# Changing a minibinder against a mismatch-specific DNA glycosylase

Our target is a mismatch-specific DNA glycosylase from Micrococcales.

Here is the target sequence: MLPDLLAPGLRAVFCGTAPGLASAARGHYYAGPGNRFWPFLHEAGIVPEPLGPEDDSRVLAHGIGLTDLVKTLAQSHDRGLPYDVPALAAKVAAHRPAWIAFTSKEAGMQAARWLGRPRPGLGEQGWTFEGARVFVLPSPSGRNQGRAAYDGRATRLAWWSELGRLLG

And here is the starting minibinder: SPPMTAAERRRARRLLRLLEESGLGDEFMRFIAQQARENPDFDPDNDADVFRLLERFFRRKRR

In silico complex, binder last:
Amino acid sequence: MLPDLLAPGLRAVFCGTAPGLASAARGHYYAGPGNRFWPFLHEAGIVPEPLGPEDDSRVLAHGIGLTDLVKTLAQSHDRGLPYDVPALAAKVAAHRPAWIAFTSKEAGMQAARWLGRPRPGLGEQGWTFEGARVFVLPSPSGRNQGRAAYDGRATRLAWWSELGRLLG
Amino acid sequence: SPPMTAAERRRARRLLRLLEESGLGDEFMRFIAQQARENPDFDPDNDADVFRLLERFFRRKRR
Repeated sequence: MLPDLLAPGLRAVFCGTAPGLASAARGHYYAGPGNRFWPFLHEAGIVPEPLGPEDDSRVLAHGIGLTDLVKTLAQSHDRGLPYDVPALAAKVAAHRPAWIAFTSKEAGMQAARWLGRPRPGLGEQGWTFEGARVFVLPSPSGRNQGRAAYDGRATRLAWWSELGRLLG
Repeated sequence: SPPMTAAERRRARRLLRLLEESGLGDEFMRFIAQQARENPDFDPDNDADVFRLLERFFRRKRR
């Protein structure tokens, strides 16, 4: 549904589980009302200007790529989404980003499981994915708000800001 | 909302194609935003919620 936004040598590639129906309907990444992906990118200092879903292809100019583990909505799988971690691995190997940032624990867990590693917490991981450093972010979805804490930090933005500092 | 079945996901794909072909994408996005403001139980990042809204959107158009 949504094309990969990838180029060689990116600062970071952000990878979610699958495009949501609202994003697919709009034709842009993270396009549901109330999704904090785009505000967090700016508030965390990852991009220098506020961007919205309509600007998603412009992330490449800021050294940022976007992809998902599932690229289609055609799901006839009985046990959940058909996460394609091998395809992600091939994309990371080919484009050599400095970082891969999973936009949820579920996305990060799929990569960790594929490598035979335990379920990850939020933050920088002690392992690499096809040579890229790995960060696991709390989901920017509106469903993931109002919690007292996110793996020990008070806000989701605290984790996004930590990534922003690491990206420089 | 309960998770979408495989059949519901196939129907959602057909409705998304219809949305694109009919040029109604912006109108549907305004409908989503309105529901998010008016209905505290509606979650625009929940595919089951969005699917049911998409079905309702096209039922209104066929009136």

Every structure and binding effect we discuss is computed, and none has been measured.

## 1. P44K and D45N

We begin in a binder loop, where P44 rests against target P33, and D45 hydrogen-bonds to target N35, S141 and the backbone of G142. With P44K and D45N, predicted affinity falls far below our baseline, the starting design.

The model can no longer place the binder reliably. We have removed both a rigid proline and a negative charge, and either loss could unsettle this loop.

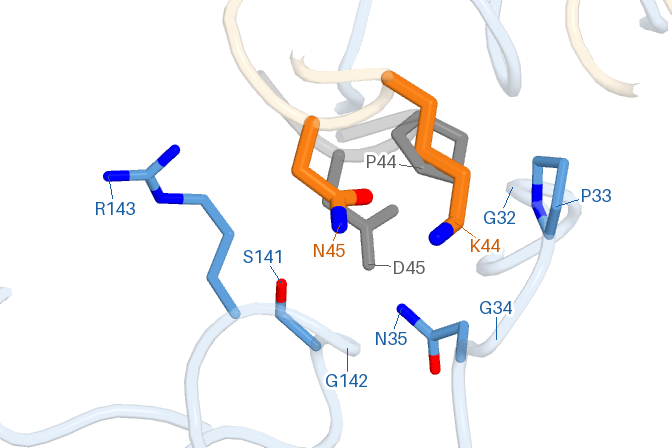
Binder changes P44K and D45N near target P33, N35, S141 and G142, with old side chains gray, new ones orange and target residues blue. These views use one predicted model apiece and draw its polar contacts as dashes; the text counts only contacts that most of the models share.

## 2. M4L and G25V

Binder M4, near the N-terminus, lies against target L21, while G25, in the second helix, has no steady partner. The M4L, G25V variant shows much better predicted binding and becomes our baseline.

The new contacts are surprisingly light: L4 grazes target L21, and V25 brushes target A25 and R26. Replacing a flexible glycine may steady the helix, but the contacts alone don't explain so large a gain, and we can't divide the credit.

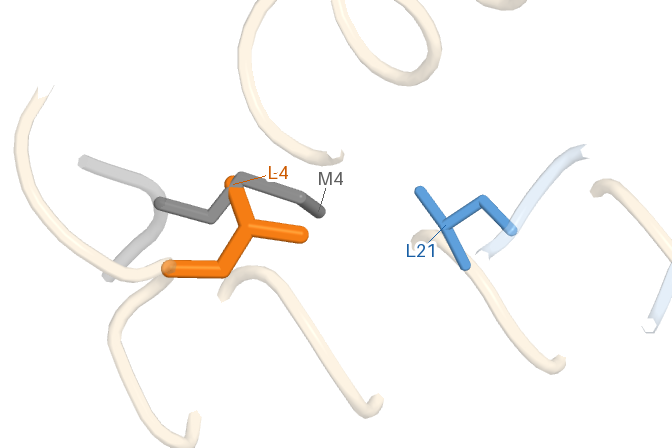
Binder change M4L beside target L21.

## 3. L4M and D43F

Now L4M restores the methionine near target L21, and D43F replaces a loop aspartate that sits against target R143. Following these changes, we expect the target to be bound far worse than by the baseline.

No reliable pose emerges. Methionine was compatible with a pose at the start, so suspicion falls on the phenylalanine, which removes a negative charge beside an arginine.

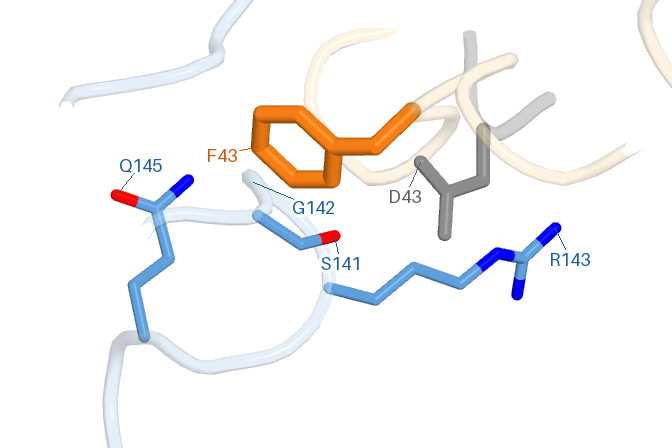
Binder change D43F with target S141, G142, R143 and Q145.

## 4. L16I and M29Q

In the binder's first helix, L16 meets target A24 and A25; in the second, M29 lies against target R26. Relative to the baseline, L16I with M29Q makes a poorer predicted binder.

Both new residues keep those partners, and binder R13 even picks up target M1, so the contacts offer little explanation. Perhaps isoleucine's branching suits the helix less well, or polar glutamine covers the arginine's carbon chain less effectively.

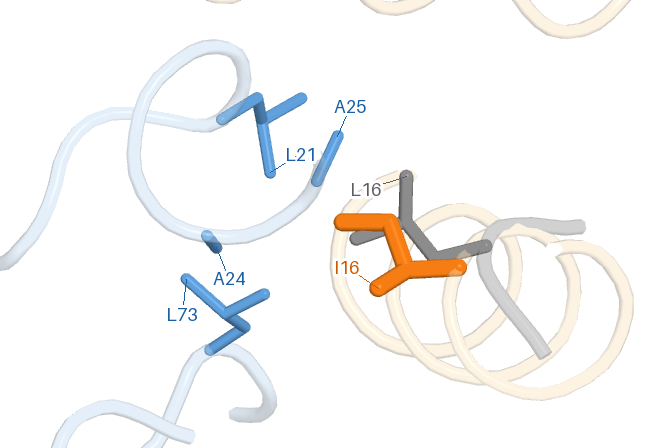
Binder change L16I with target L21, A24, A25 and L73.

## 5. I32L and D45G

Binder I32, in the second helix, touches target A22 and P33, and D45 makes its hydrogen bonds to target N35, S141 and G142. Carrying I32L and D45G, the binder is predicted to bind worse than the baseline.

L32 keeps the same neighbors, but G45 only grazes target S141. Glycine has no side chain to accept hydrogen bonds, which makes it the likelier cause.

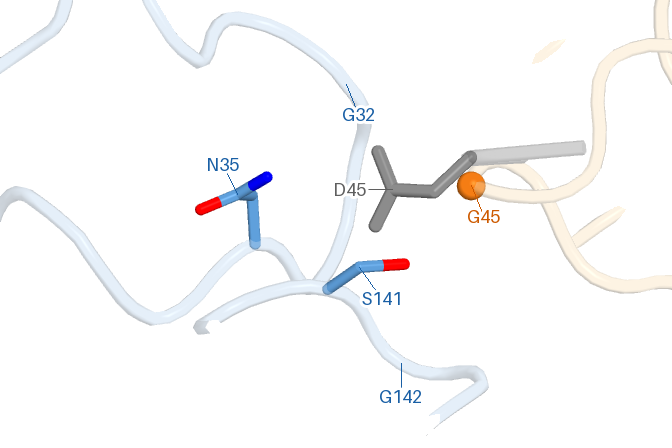
Binder change D45G with target G32, N35, S141 and G142.

## 6. D43Y and V50F

Here we have two aromatic substitutions: D43Y, where the aspartate meets target R143, and V50F in the third helix, where valine sits against target L21. Modelled affinity drops sharply from the baseline.

The binder finds no convincing placement. Tyrosine again removes the charge beside R143, and phenylalanine may be too large for the valine's space. Either could be enough.

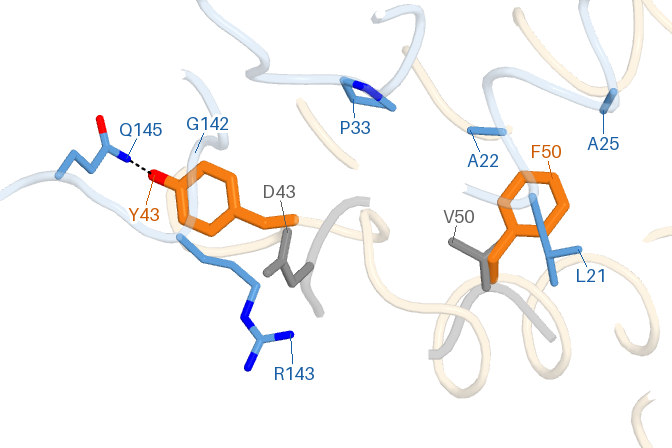
Binder changes D43Y and V50F with target L21, A22, A25 and R143.

## 7. V25A and D45E

V25A trims the binder valine that brushes target A25 and R26, while D45E lengthens the aspartate bonded to target N35, S141 and G142. This variant shows poorer predicted binding than the baseline.

Notice that E45 keeps the hydrogen bonds and also reaches target R143. The binder's new alanine, meanwhile, loses touch with target R26. That loss may matter, or the longer glutamate may pay a price in flexibility to reach the same partners.

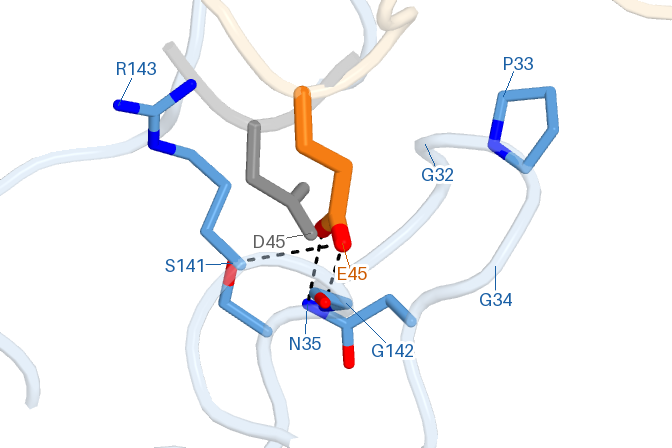
Binder change D45E with target N35, S141, G142 and R143.

## 8. L19W and D47W

Binder L19, in the first helix, just reaches target A25. D47, in the third, nestles against target G20 and L21 and hydrogen-bonds to the L21 backbone. Following L19W and D47W, the target is predicted to be bound much more weakly than by the baseline.

We get no trustworthy pose. Tryptophan cannot accept the hydrogen bond that aspartate does, and these large rings may also crowd the interface.

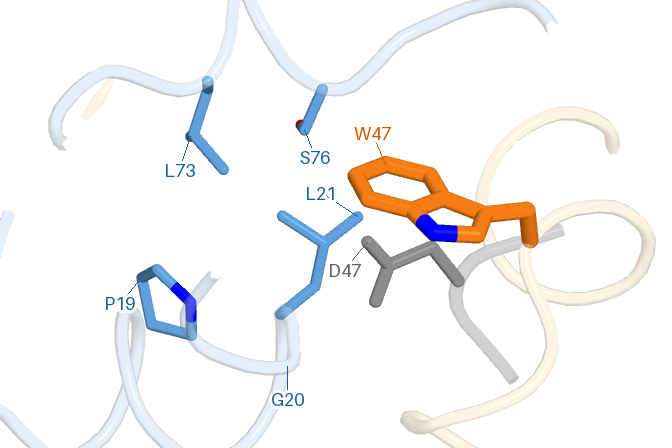
Binder change D47W with target P19, G20, L21, L73 and S76.

## 9. L4V and L16S

Next, two binder leucines shrink: L4, which grazes target L21, and L16, which covers target A24 and A25. Relative to the baseline, L4V with L16S gives a far poorer predicted binder.

Its placement becomes uncertain. L16 has the more substantial contact, and a small, polar serine would probably leave those alanines poorly covered, though the valine may contribute too.

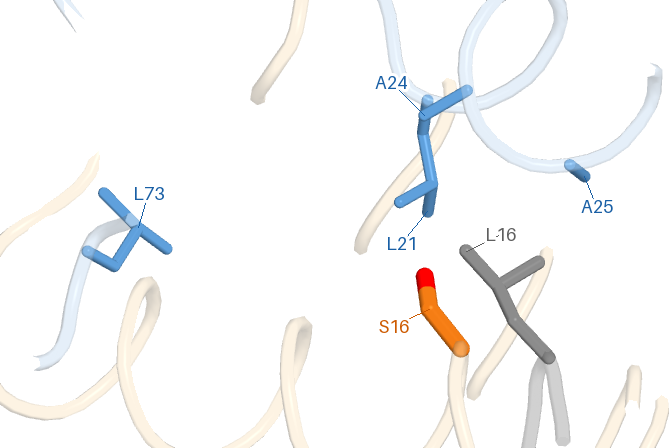
Binder change L16S with target L21, A24, A25 and L73.

## 10. L16K

This time there is a single change, L16K, at the binder leucine facing target A24 and A25. Carrying it, the binder is expected to bind far worse than the baseline.

The pose is again unreliable, and now we can assign the effect to one position. Alanine side chains offer nothing to compensate a lysine's charge. Together with the isoleucine and serine designs, this suggests a nonpolar site that suits leucine's shape.

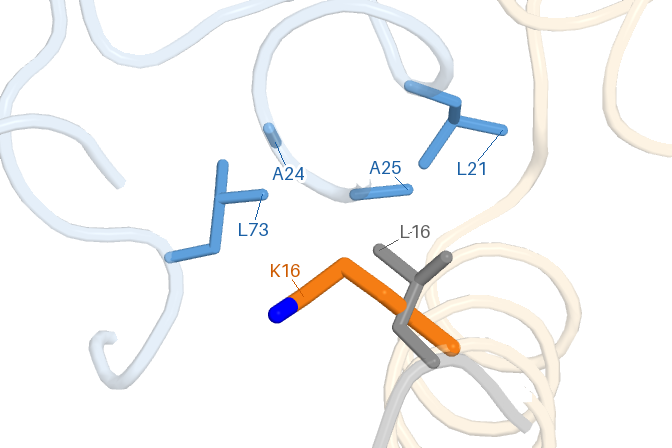
Binder change L16K with target L21, A24, A25 and L73.

## 11. P44F and F51M

Binder P44 rests on target P33, and F51, in the third helix, has a glancing contact with target L21. With P44F and F51M, computed affinity is greatly reduced from the baseline.

Yet F44 still meets P33, and M51 still skims L21. The cause may lie within the binder, where proline could hold the loop in shape and phenylalanine could support the core.

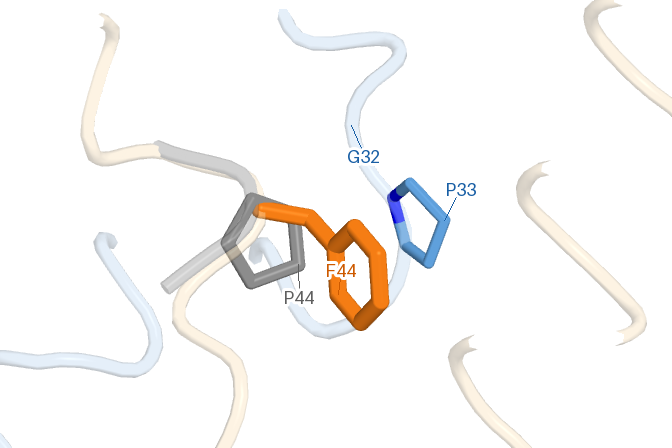
Binder change P44F with target G32 and P33.

## 12. D45G

Now we see D45G by itself, removing the binder side chain that bonds to target N35, S141 and G142. The variant shows much poorer predicted binding than the baseline.

G45 makes only faint contact with target S141 and R143, and the hydrogen bonds are gone, which is good evidence that the aspartate matters. The drop was milder in design 5, so I32L may have cushioned it, although the contacts don't show how.

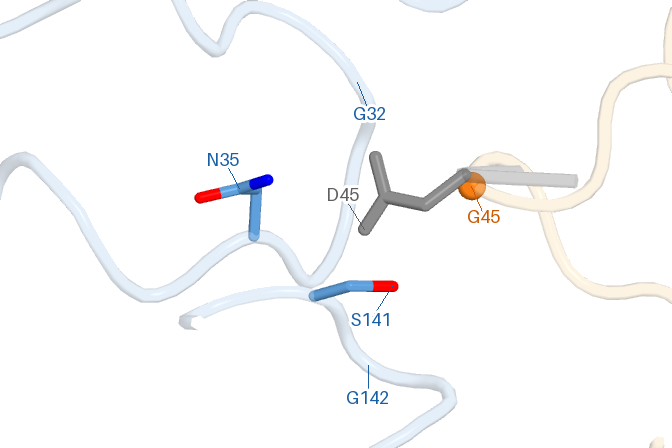
Binder change D45G with target G32, N35, S141 and G142.

## 13. V25I and M29D

Both changes fall in the binder's second helix, where V25 brushes target A25 and R26, and M29 lies against R26. Following V25I and M29D, we predict the target will be bound far worse than by the baseline.

No dependable pose is found. You might expect aspartate to suit an arginine, but methionine's contribution may be its long nonpolar surface, which aspartate lacks. We can't rule out the isoleucine either.

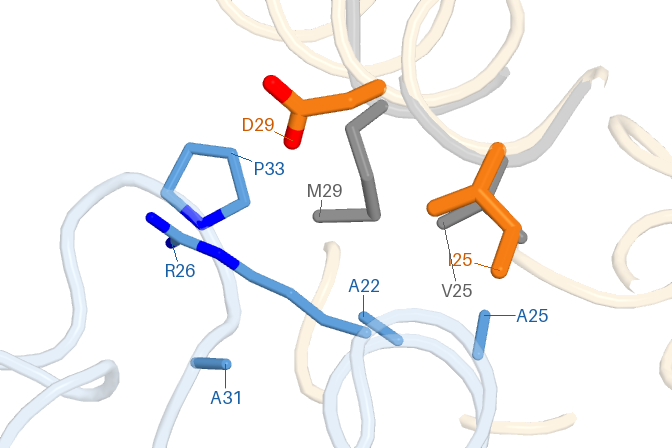
Binder changes V25I and M29D, overlaid on the baseline's pose, with target A22, A25, R26 and P33.

## 14. M29A and D45G

M29A shortens the binder side chain against target R26, and D45G removes the one bonded to target N35, S141 and G142. Relative to the baseline, the pair makes a much poorer binder in the prediction.

D45G alone is already costly, but it leaves a recognizable pose. Here even that is in doubt, hinting that methionine helps seat the binder.

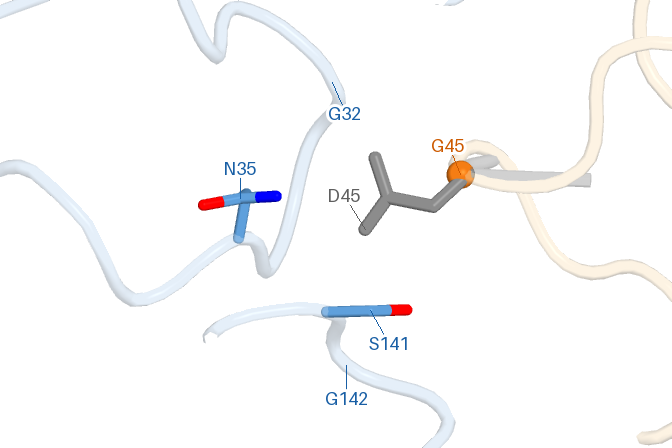
Binder change D45G, overlaid on the baseline's pose, with target G32, N35, S141 and G142.

## 15. V25Q and D43Q

Glutamine replaces both binder V25, near target A25 and R26, and binder D43, against target R143. Carrying V25Q and D43Q, the binder is modelled to bind far worse than the baseline.

The pose shifts. Binder L19 settles against target A25, but Q25 loses R26 and Q43 only skims R143. Like the aromatic replacements at 43, glutamine is neutral, so lost attraction to the arginine is a plausible common thread, though each came with another change.

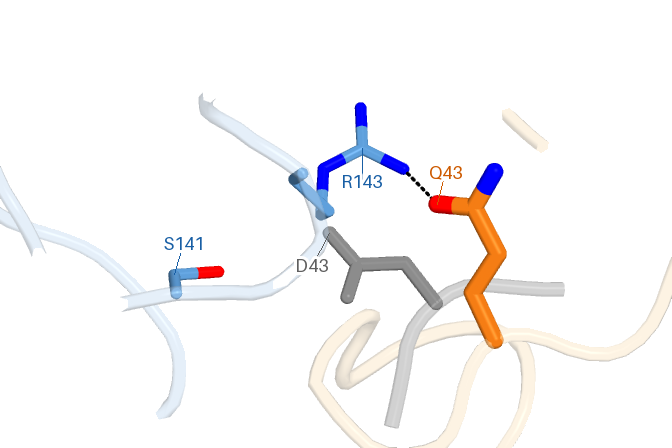
Binder change D43Q with target S141 and R143.

## 16. A36F

Binder A36 sits in the second helix with no steady target contact. With A36F alone, predicted affinity increases over the baseline, and we carry this change forward.

F36 lies against target P33, G34 and R143, and its backbone hydrogen-bonds to R143. Elsewhere on the binder, A33 now meets target P33, and the N39 backbone also bonds to R143. Proline, glycine and arginine all offer good surfaces for an aromatic ring, so it likely fills unused space and draws its neighbors in.

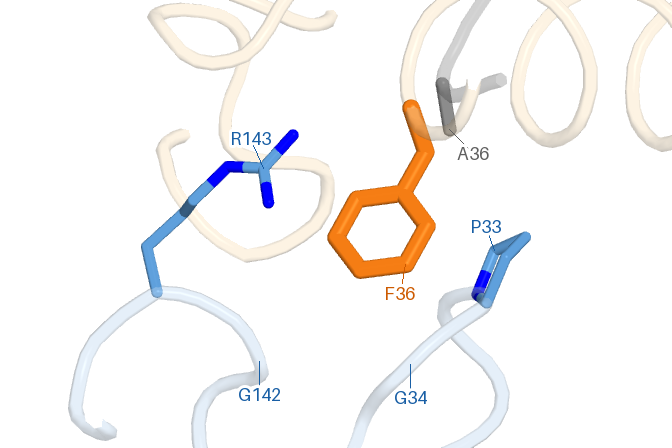
Binder change A36F with target P33, G34, G142 and R143.

## 17. L4Y and D47H

We return to the region around target L21, which binder L4 grazes. Binder D47 touches it and target G20, and bonds to the L21 backbone. The L4Y, D47H variant shows far poorer predicted binding than the new baseline.

The model cannot settle on a pose. As with tryptophan, a ring at 47 may fit badly where a compact carboxylate meets the target backbone, but tyrosine could share the blame.

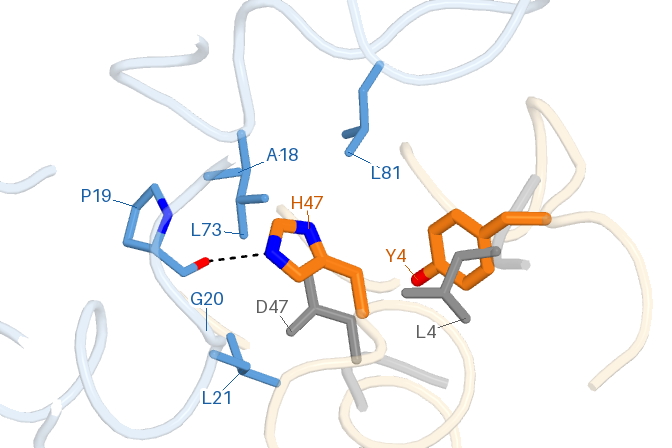
Binder changes L4Y and D47H with target G20, L21, L73 and L81.

## 18. I32M and N39D

Binder I32 touches target A22 and P33, while N39, in the loop after the second helix, bonds to target R143 through its backbone. Following I32M and N39D, we expect the target to be bound better than by the baseline, and both changes stay.

The partners are unchanged, so the reason is uncertain. Flexible methionine may fit more comfortably, or aspartate may add attraction to the nearby arginine. This design doesn't separate them.

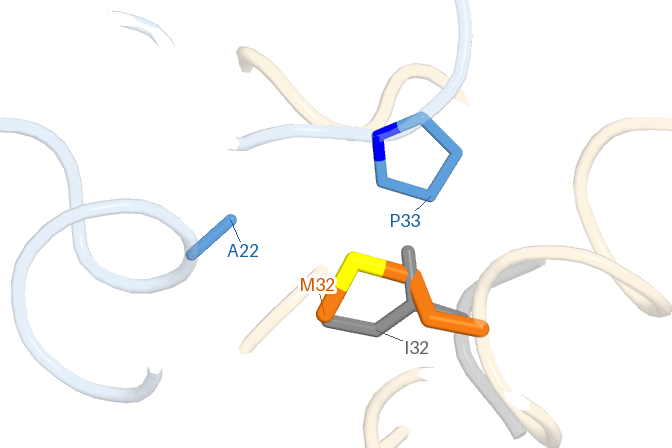
Binder change I32M with target A22 and P33.

## 19. V25Y and D41E

Binder V25 lightly contacts target A25 and R26, and D41, in the loop, just reaches target R143. Relative to the baseline, V25Y with D41E makes a far poorer predicted binder.

Y25 sits more firmly against A25 and R26 and hydrogen-bonds to the R26 backbone. But binder M29 loses R26, and E41 has no steady partner. Tyrosine may be displacing a more useful contact, so a new hydrogen bond needs weighing against what is lost around it.

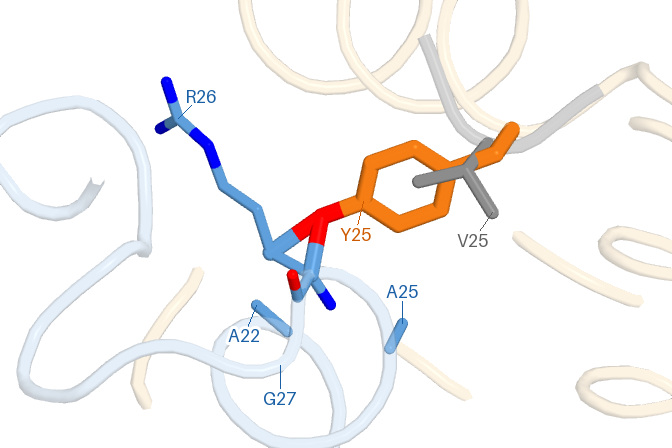
Binder change V25Y with target A22, A25, R26 and G27.

## What the predictions favor

Our best is design 18, which carries M4L, G25V, I32M, A36F and N39D. It has a confidently modelled interface and is predicted to bind far better than the start.

Here is its sequence: SPPLTAAERRRARRLLRLLEESGLVDEFMRFMAQQFREDPDFDPDNDADVFRLLERFFRRKRR

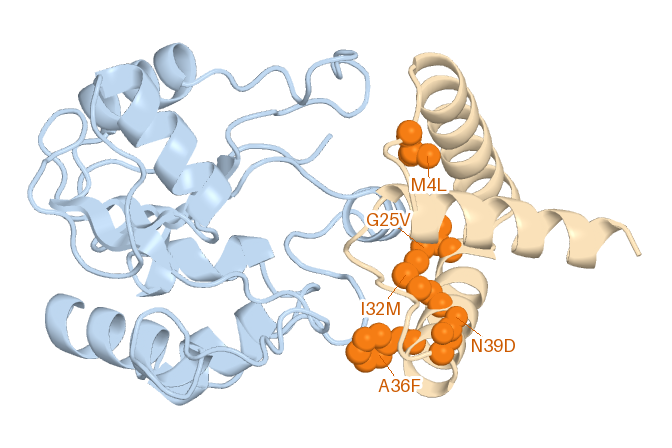
The final complex, with the target pale blue, the binder pale orange and side chains that differ from the start as orange spheres.

So what does this target want? Along its helix from L21 to R26, the predictions favor well-fitted nonpolar side chains: binder L16 against target A25, M29 against R26, and A12 and V50 against L21. Binder M32 spans target A22 and P33, and F36, the one gain we can assign to a single change, covers target P33, G34 and R143.

At the target's loops, they favor short acidic side chains: binder D45 for target N35 and S141, D47 for the L21 backbone, and D43 beside R143. That arginine also bonds to the binder backbone at 36, 39, 40 and 42, so preserving the loop's shape, including P44, looks worthwhile. Binder L4, V25 and D39 belong to the favored combination, though their individual contributions are unresolved.

The clearest things to avoid are lysine at binder position 16 and glycine at 45. The paired changes add more tentative warnings against short or polar replacements at 29, neutral ones at 43, and bulky rings at 25, 44, 47 or 50. The predictions favor adding bulk where there appears to be room, as at 36, while leaving the existing hydrogen bonds and nonpolar contacts intact.